# Designing a minibinder against a pyridoxamine 5'-phosphate oxidase family protein

The target is a pyridoxamine 5'-phosphate oxidase family protein from Nocardioides islandensis.

Target sequence: MVTSTAPDGALHARPMTPQQVTDDLEAWFFISRSSEHAADLVARPRVNLSFQGSGDWLSVAGKAAIVDDRRLAEEMWNPVVDAWFPDGPGDPDVVLLRVAAESAEYWKAPGGRVASVLSFVKAKLNGRPLEGESGAVDVA

Starting binder sequence: RQHLLILLRKFHAQIRRGIWLQKRQDYLDYKANSSGSPASRARIRKMKRDARIARRGWLRARAAHRAAIRAA

Predicted structure:
């Protein structure tokens, strides 16, 4: 689920399929350029990614950017995406969404109890790599 | 950093597996109800290919998750 902020401050979550995860803690998605969700992400790029597994959960706070790169969209394209965008990678309404993770929290519920297993923060500052070894990612 | 990468790749692989399993089930359901016509057989072949592609996507995501664990 990807959560964005509407102009009135309301939070809206929509299901989105991560197409790629990078070693730099980015998640990449296809998104409709004309959607309200895309407009909200351009205007207010702070987002949450929520993941739910079998007895575990991950919440990621991150920063979104729209990437209009036709070649990259074609490289990431696969038949799974056809169900969402039937006109294919040449559809001008199809763009990429890049979410860079900034912080996250993880819970695991062994035996029906929910316990926070990990909390950490990653910050990316303008024009710098993560601030020294201190800047971005804590391991709980 | 490395721990978050492991988790992101874990959930990514889990999502890809779900997609593959859905594609596989759609293929099996359509095949079981098929008339056997040439058009029906062509659609069955496409659905099988799409499920195979989805499975490869899952296996790549799983390999990336396992690689992130090994690098920890």
């Amino acid at each position: 689920m990807v959560t964005s902020t509407a102009p009135d401050g309301a939070l809206h979550a929509r299901p989105m399929t991560p197409q790629q995860v990078t070693d730099d803690l980015e998640a990449w998605f296809f998104i409709s350029r004309s959607s309200e969700h895309a407009a909200d992400l351009v205007a207010r790029p702070r987002v949450n990614l929520s993941f739910q597994g079998s007895g575990d959960w991950l919440s990621v706070a991150g920063k979104a950017a729209i990437v209009d790169d036709r070649r990259l969209a074609e490289e990431m394209w696969n038949p799974v995406v056809d169900a969402w965008f039937p006109d294919g990678p040449g559809d001008p309404d199809v763009v990429l969404l890049r979410v860079a993770a900034e912080s996250a929290e993880y819970w695991k519920a062994p035996g029906g109890r929910v316990a926070s297993v990990l909390s950490f923060v990653k910050a990316k500052l303008n024009g710098r790599p993560l601030e020294g070894e201190s800047g971005a990612v804590d391991v709980a | 950093r490395q721990h978050l990468l492991i988790l992101l790749r874990k959930f990514h692989a889990q999502i890809r597996r779900g997609i593959w399993l859905q594609k596989r089930q759609d293929y099996l359901d359509y095949k079981a109800n098929s008339s056997g016509s040439p058009a029906s057989r062509a659609r069955i072949r496409k659905m099988k290919r799409d499920a195979r592609i989805a499975r490869r996507g899952w296996l790549r995501a799983r390999a990336a998750h396992r690689a992130a664990i090994r690098a920890a």

All structures and effects on binding described here come from computation, not from measurement.

## The first helix and the target's strands

The first variant, K10H/F11Y/K23T, is predicted to bind worse than the starting sequence. In the binder's first helix, K10 forms a salt bridge with target D56, which histidine loses. Binder F11 lies against target F51, Q52, D56, W57, L58 and Y106; tyrosine adds a hydrogen bond to D56 but leaves W57 and Y106. T23 drops a marginal contact with target P79. The lost charge pair and narrower aromatic contact may both contribute.

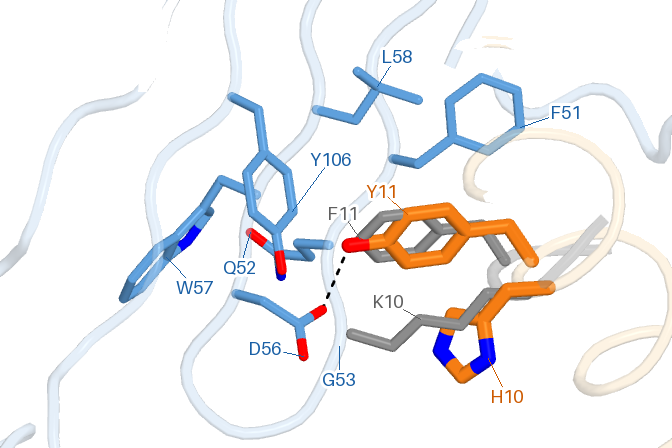
F11Y and K10H near target D56, W57 and Y106, with old side chains in gray, new ones in orange and target residues in blue. Only one of the repeated predictions is pictured each time, with dashes for its possible hydrogen bonds; the description keeps to bonds found in a majority of the models.

With R1V/H12F/I15Q, predicted binding is unchanged, and the parent sequence stays. V1 still touches target L25 but gives up arginine's salt bridge to D24 and hydrogen bond to the D23 backbone. F12 trades a hydrogen bond to the target P18 backbone for contact along P18 to V21, while Q15 keeps target P18 and loses F51. These polar bonds may be dispensable, or gains may offset losses.

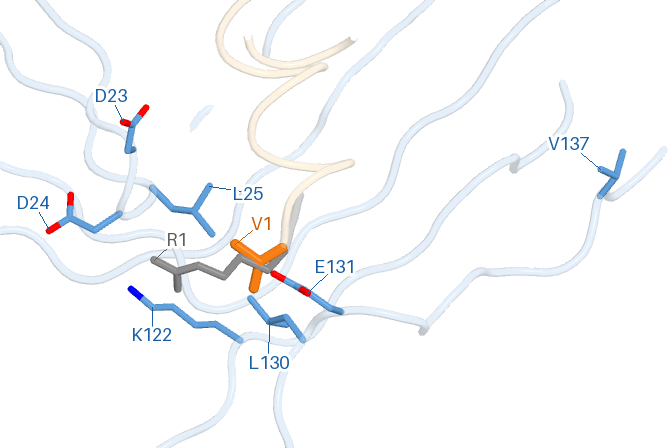
R1V near target D23, D24 and L25.

L4E/A54E is predicted to destabilize the complex severely. Binder L4 normally nestles among target L25, L58 and A104, whereas A54, in the second helix, only grazes target V80. The variant has no reliable modelled placement. Burying a carboxylate among nonpolar side chains is costly, so L4E is the likelier cause, though it is not isolated.

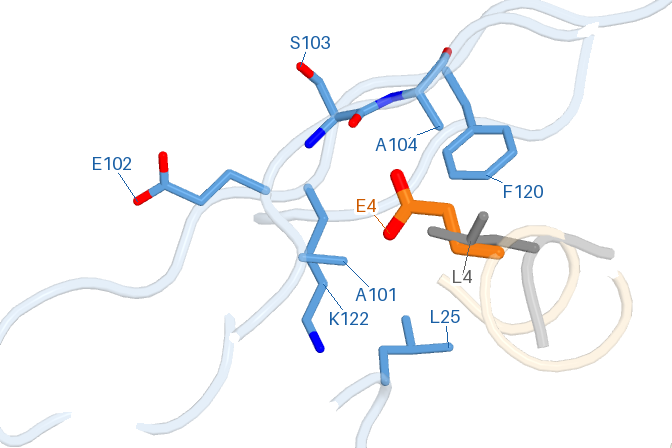
L4E near target L25 and A104, with the variant laid onto the parent's pose.

H12F/I44T/G57A/W58Y leaves predicted binding about the same and is not kept. F12 again lies along target P18 to V21. The other mutations sit in the second helix and make no lasting target contact before or after, so position 12 appears to accept either ring.

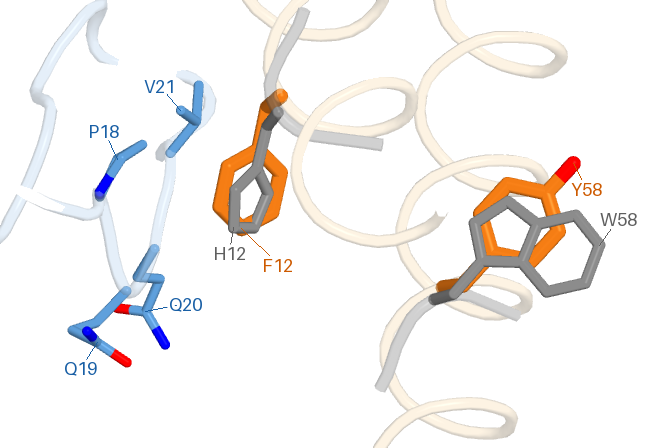
H12F and W58Y, with target P18 to V21.

For L4R/L8I/Q14Y, the predicted effect is strongly negative, and no dependable binding arrangement emerges. In the parent, L8 contacts target L25 and F51, and Q14 hydrogen-bonds to the target Q52 backbone. Both charges have now accompanied a large loss at position 4, suggesting a need for a nonpolar residue, although the differently branched I8 or bulky Y14 could also interfere.

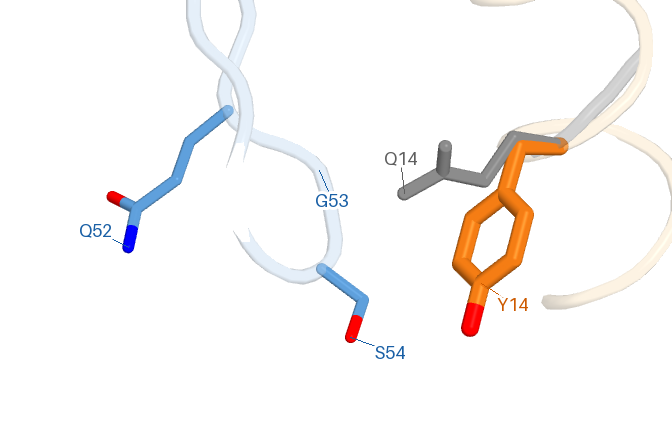
Q14Y near target Q52, G53 and S54, with the variant laid onto the parent's pose.

Predicted binding is reduced by H12R/R16N/K23I/I53M. R12 shifts its backbone hydrogen bond from target P18 to Q19 and loses V21. The shorter N16 lacks arginine's hydrogen bonds to target Q19. I23 merely brushes target V80, and M53 preserves the contact with P79. Binder R1 also loses its polar bonds, so no single cause stands out.

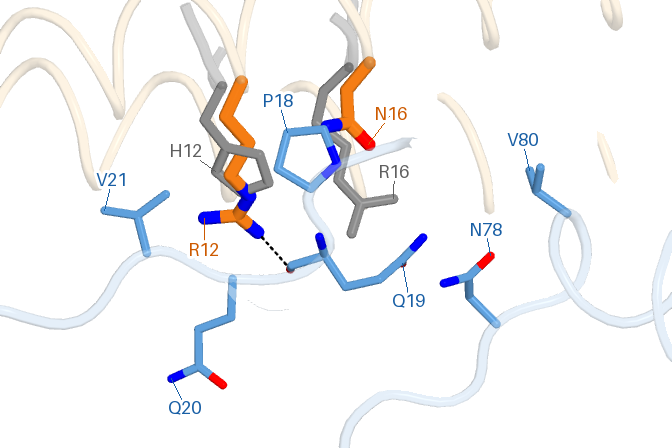
H12R and R16N beside target P18 to V21.

L4H/L7N/I15L is computed to be unfavorable, and the binder adopts a different pose. H4 meets target V137 in place of L25, L58 and A104. N7 hydrogen-bonds to target Y106 but abandons L58, while L15 retains F51 and exchanges P18 for V21. The leucines at 4 and 7 probably help hold the helix in register.

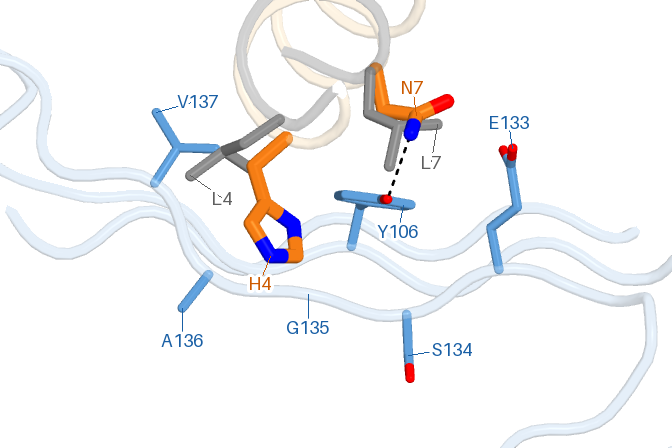
L4H and L7N near target Y106 and V137, with the old binder laid onto the new pose.

R16M/K23R has no appreciable effect on predicted binding, so the parent stays. M16 cannot reproduce the hydrogen bonds to target Q19 and only skims T17 and P18. R23 lightly touches target V80 and A83 instead of P79. The bonds made by R16 thus seem to matter little, perhaps because exposed polar groups bond about as well with water.

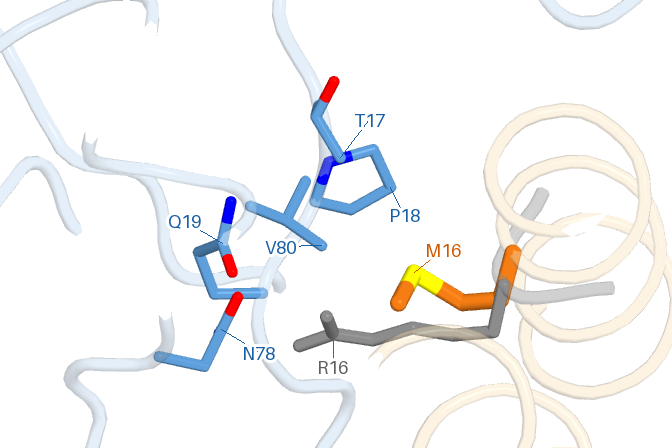
R16M near target T17, P18 and Q19.

R1E/L5V/Q14E/R16K is predicted to bind far worse, with no trustworthy placement on the target. In the parent pose, E1 would face the acidic target D23 and D24, and V5 would shorten a side chain that rests on D23 and L25. Positions 14 and 16 originally bond to target Q52 and Q19. Charge repulsion and poorer packing are plausible but cannot be separated.

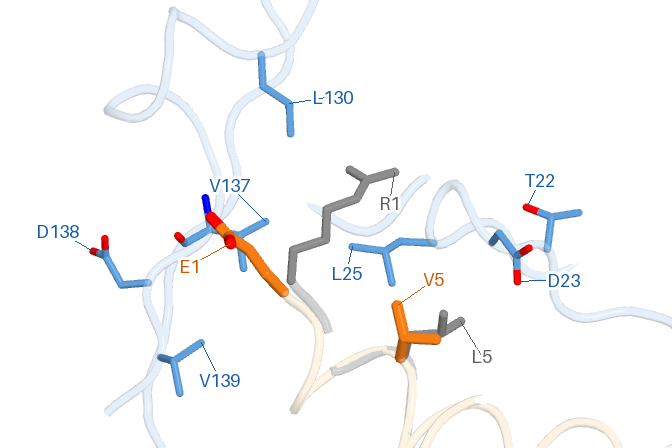
R1E and L5V near target D23 and L25, with the variant laid onto the parent's pose.

## The N78–V80 patch and the interface edges

Q2H/I15Q/K23Y/G57M improves predicted binding and becomes the parent sequence. Y23 settles against target V80, where lysine only grazed P79, and M57 reaches target N78, which glycine did not. H2 makes no steady contact, and Q15 keeps target F51 while losing P18. Since I15Q also appeared in a neutral variant, the added packing around N78 and V80 is the more appealing explanation.

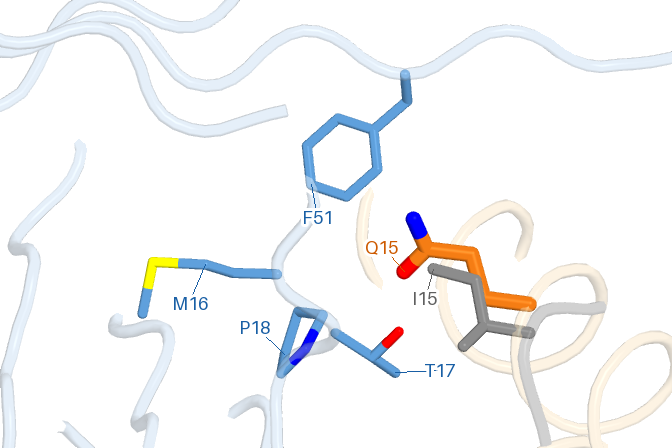
I15Q near target T17, P18 and F51.

With R16Q/Q22N, predicted binding is unchanged, and neither mutation is carried forward. Q16 gives up hydrogen bonds to target P18 and Q19, leaving faint contact with T17 and P18. Position 22 stays off the interface. Again, arginine at 16 looks replaceable.

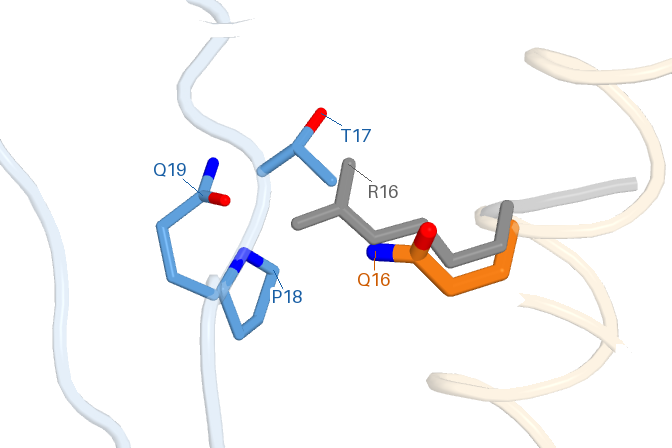
R16Q beside target T17, P18 and Q19.

H3L/A54N/H65Y is predicted to stabilize the complex and is adopted as the parent. Where H3 had no lasting contact, L3 meets target L125, as binder L7 now does too, although binder L4 loses target L58. N54 only brushes target P79 and V80, and position 65 stays clear of the target. A broader hydrophobic patch probably accounts for the gain.

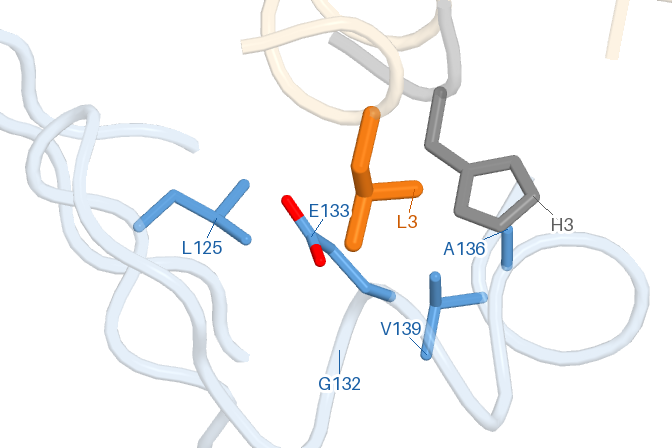
L3 replacing histidine (H3L) near target L125.

The predicted effect of L3E/D50I is negative. E3 lies by target L118 and F120 instead of L125, and binder L7 also loses L125. In the second helix, I50 lacks the contact that aspartate made with target P79. Either loss could matter, and a more hydrophobic residue evidently does not guarantee more contact.

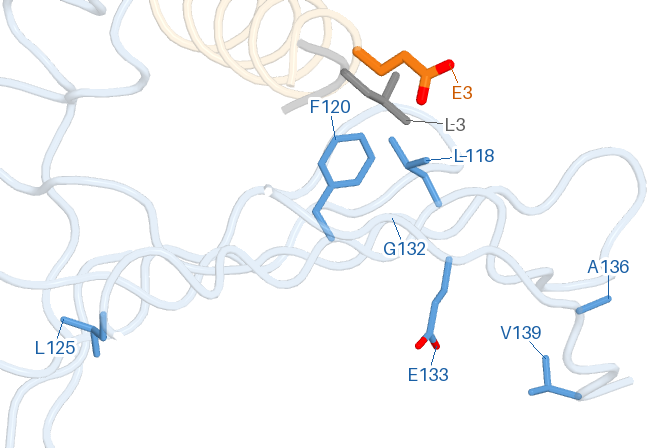
L3E near target L118, F120 and L125.

H12F/N54Q is computed to be favorable and gives the next parent. F12 again exchanges its backbone hydrogen bond for contact along target P18 to V21. Q54, one methylene longer than asparagine, turns a glancing contact into a hydrogen bond with target N78. H12F appeared earlier in neutral variants, which points toward Q54, though the background has changed.

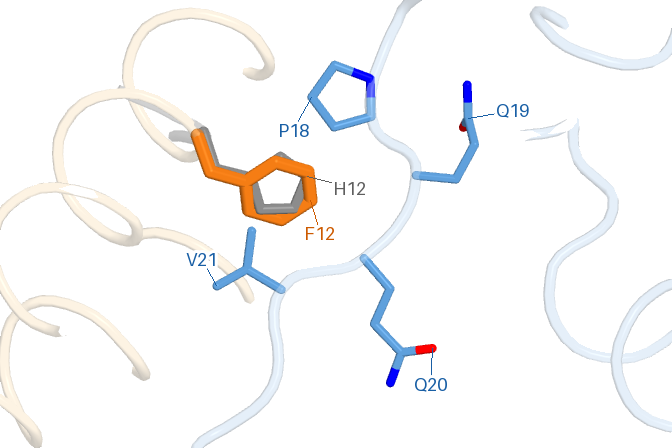
H12F against target P18, Q19, Q20 and V21.

## The core and amino terminus of the first helix

L8M/F11E reduces predicted binding and is set aside. M8 keeps target L25 and reaches V21 and A101, but leaves F51. E11 retains only target F51 and L58 from phenylalanine's broad footprint and brings a negative charge close to D56. Lost packing and repulsion probably act together.

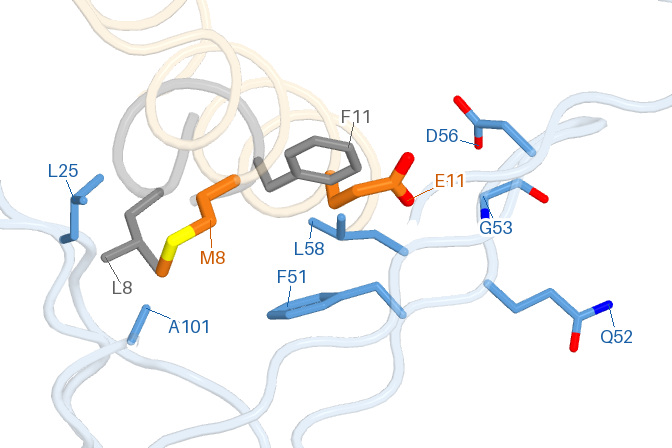
F11E and L8M near target L25, F51, D56 and L58.

R9N/F11I/Q14R is also predicted to bind worse. N9 loses the salt bridge to target D23 and the hydrogen bond to the V21 backbone. I11 reaches only target F51 and L58. R14, replacing a glutamine that by now only grazes the target, gains a salt bridge to D56, apparently too little to compensate. Every replacement of F11 has narrowed its footprint, though none was tested alone.

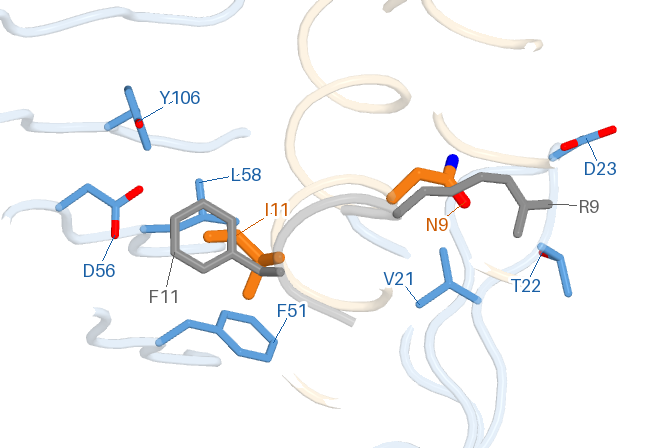
F11I and R9N near target V21, D23, F51 and L58.

For R1V/R16Q, predicted binding is improved, and both mutations are kept. V1 loses arginine's remaining contact, with target L25, and Q16 only brushes target P18 where arginine hydrogen-bonded to P18 and Q19. Each mutation appeared before in a neutral variant, and the contacts do not explain this gain.

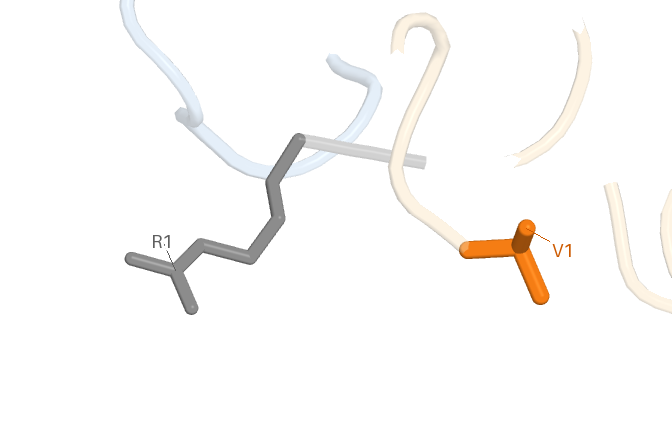
R1V, with the old binder laid onto the new pose and no target residue close enough to draw.

## What the target asks of a binder

This last variant is the best overall. It is predicted to bind far better than the starting sequence, with a confidently modelled interface.

Final binder sequence: VHLLLILLRKFFAQQQRGIWLQYRQDYLDYKANSSGSPASRARIRKMKRDARIQRRMWLRARAAYRAAIRAA

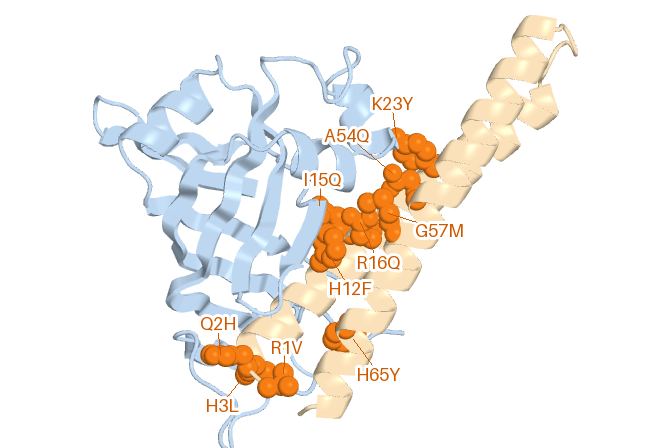
The final complex, with the target in pale blue, the binder in pale orange and side chains that differ from the start as orange spheres.

The predictions favor a nonpolar face on the first helix, with leucines at 3, 4, 5, 7 and 8 covering target L25, F51, L58, Y106 and L125. Phenylalanine suits position 11, spanning target F51, W57, L58 and Y106. Beside it, binder R9 and K10 supply positive partners for target D23 and D56, and a ring at 12 lies along target P18 to V21.

At the target's N78–V80 patch, the favored designs use side chains long enough to reach: Y23 and M57 for packing and Q54 for a hydrogen bond, while D50 and I53 rest against target P79. The arginines at 1 and 16 are dispensable.

The predictions argue against charged or polar residues at 3, 4 and 7, replacing F11, removing the positive charges at 9 and 10, and placing acids near target D23, D24 or D56. Because mutations always came in groups, each of these preferences remains an inference.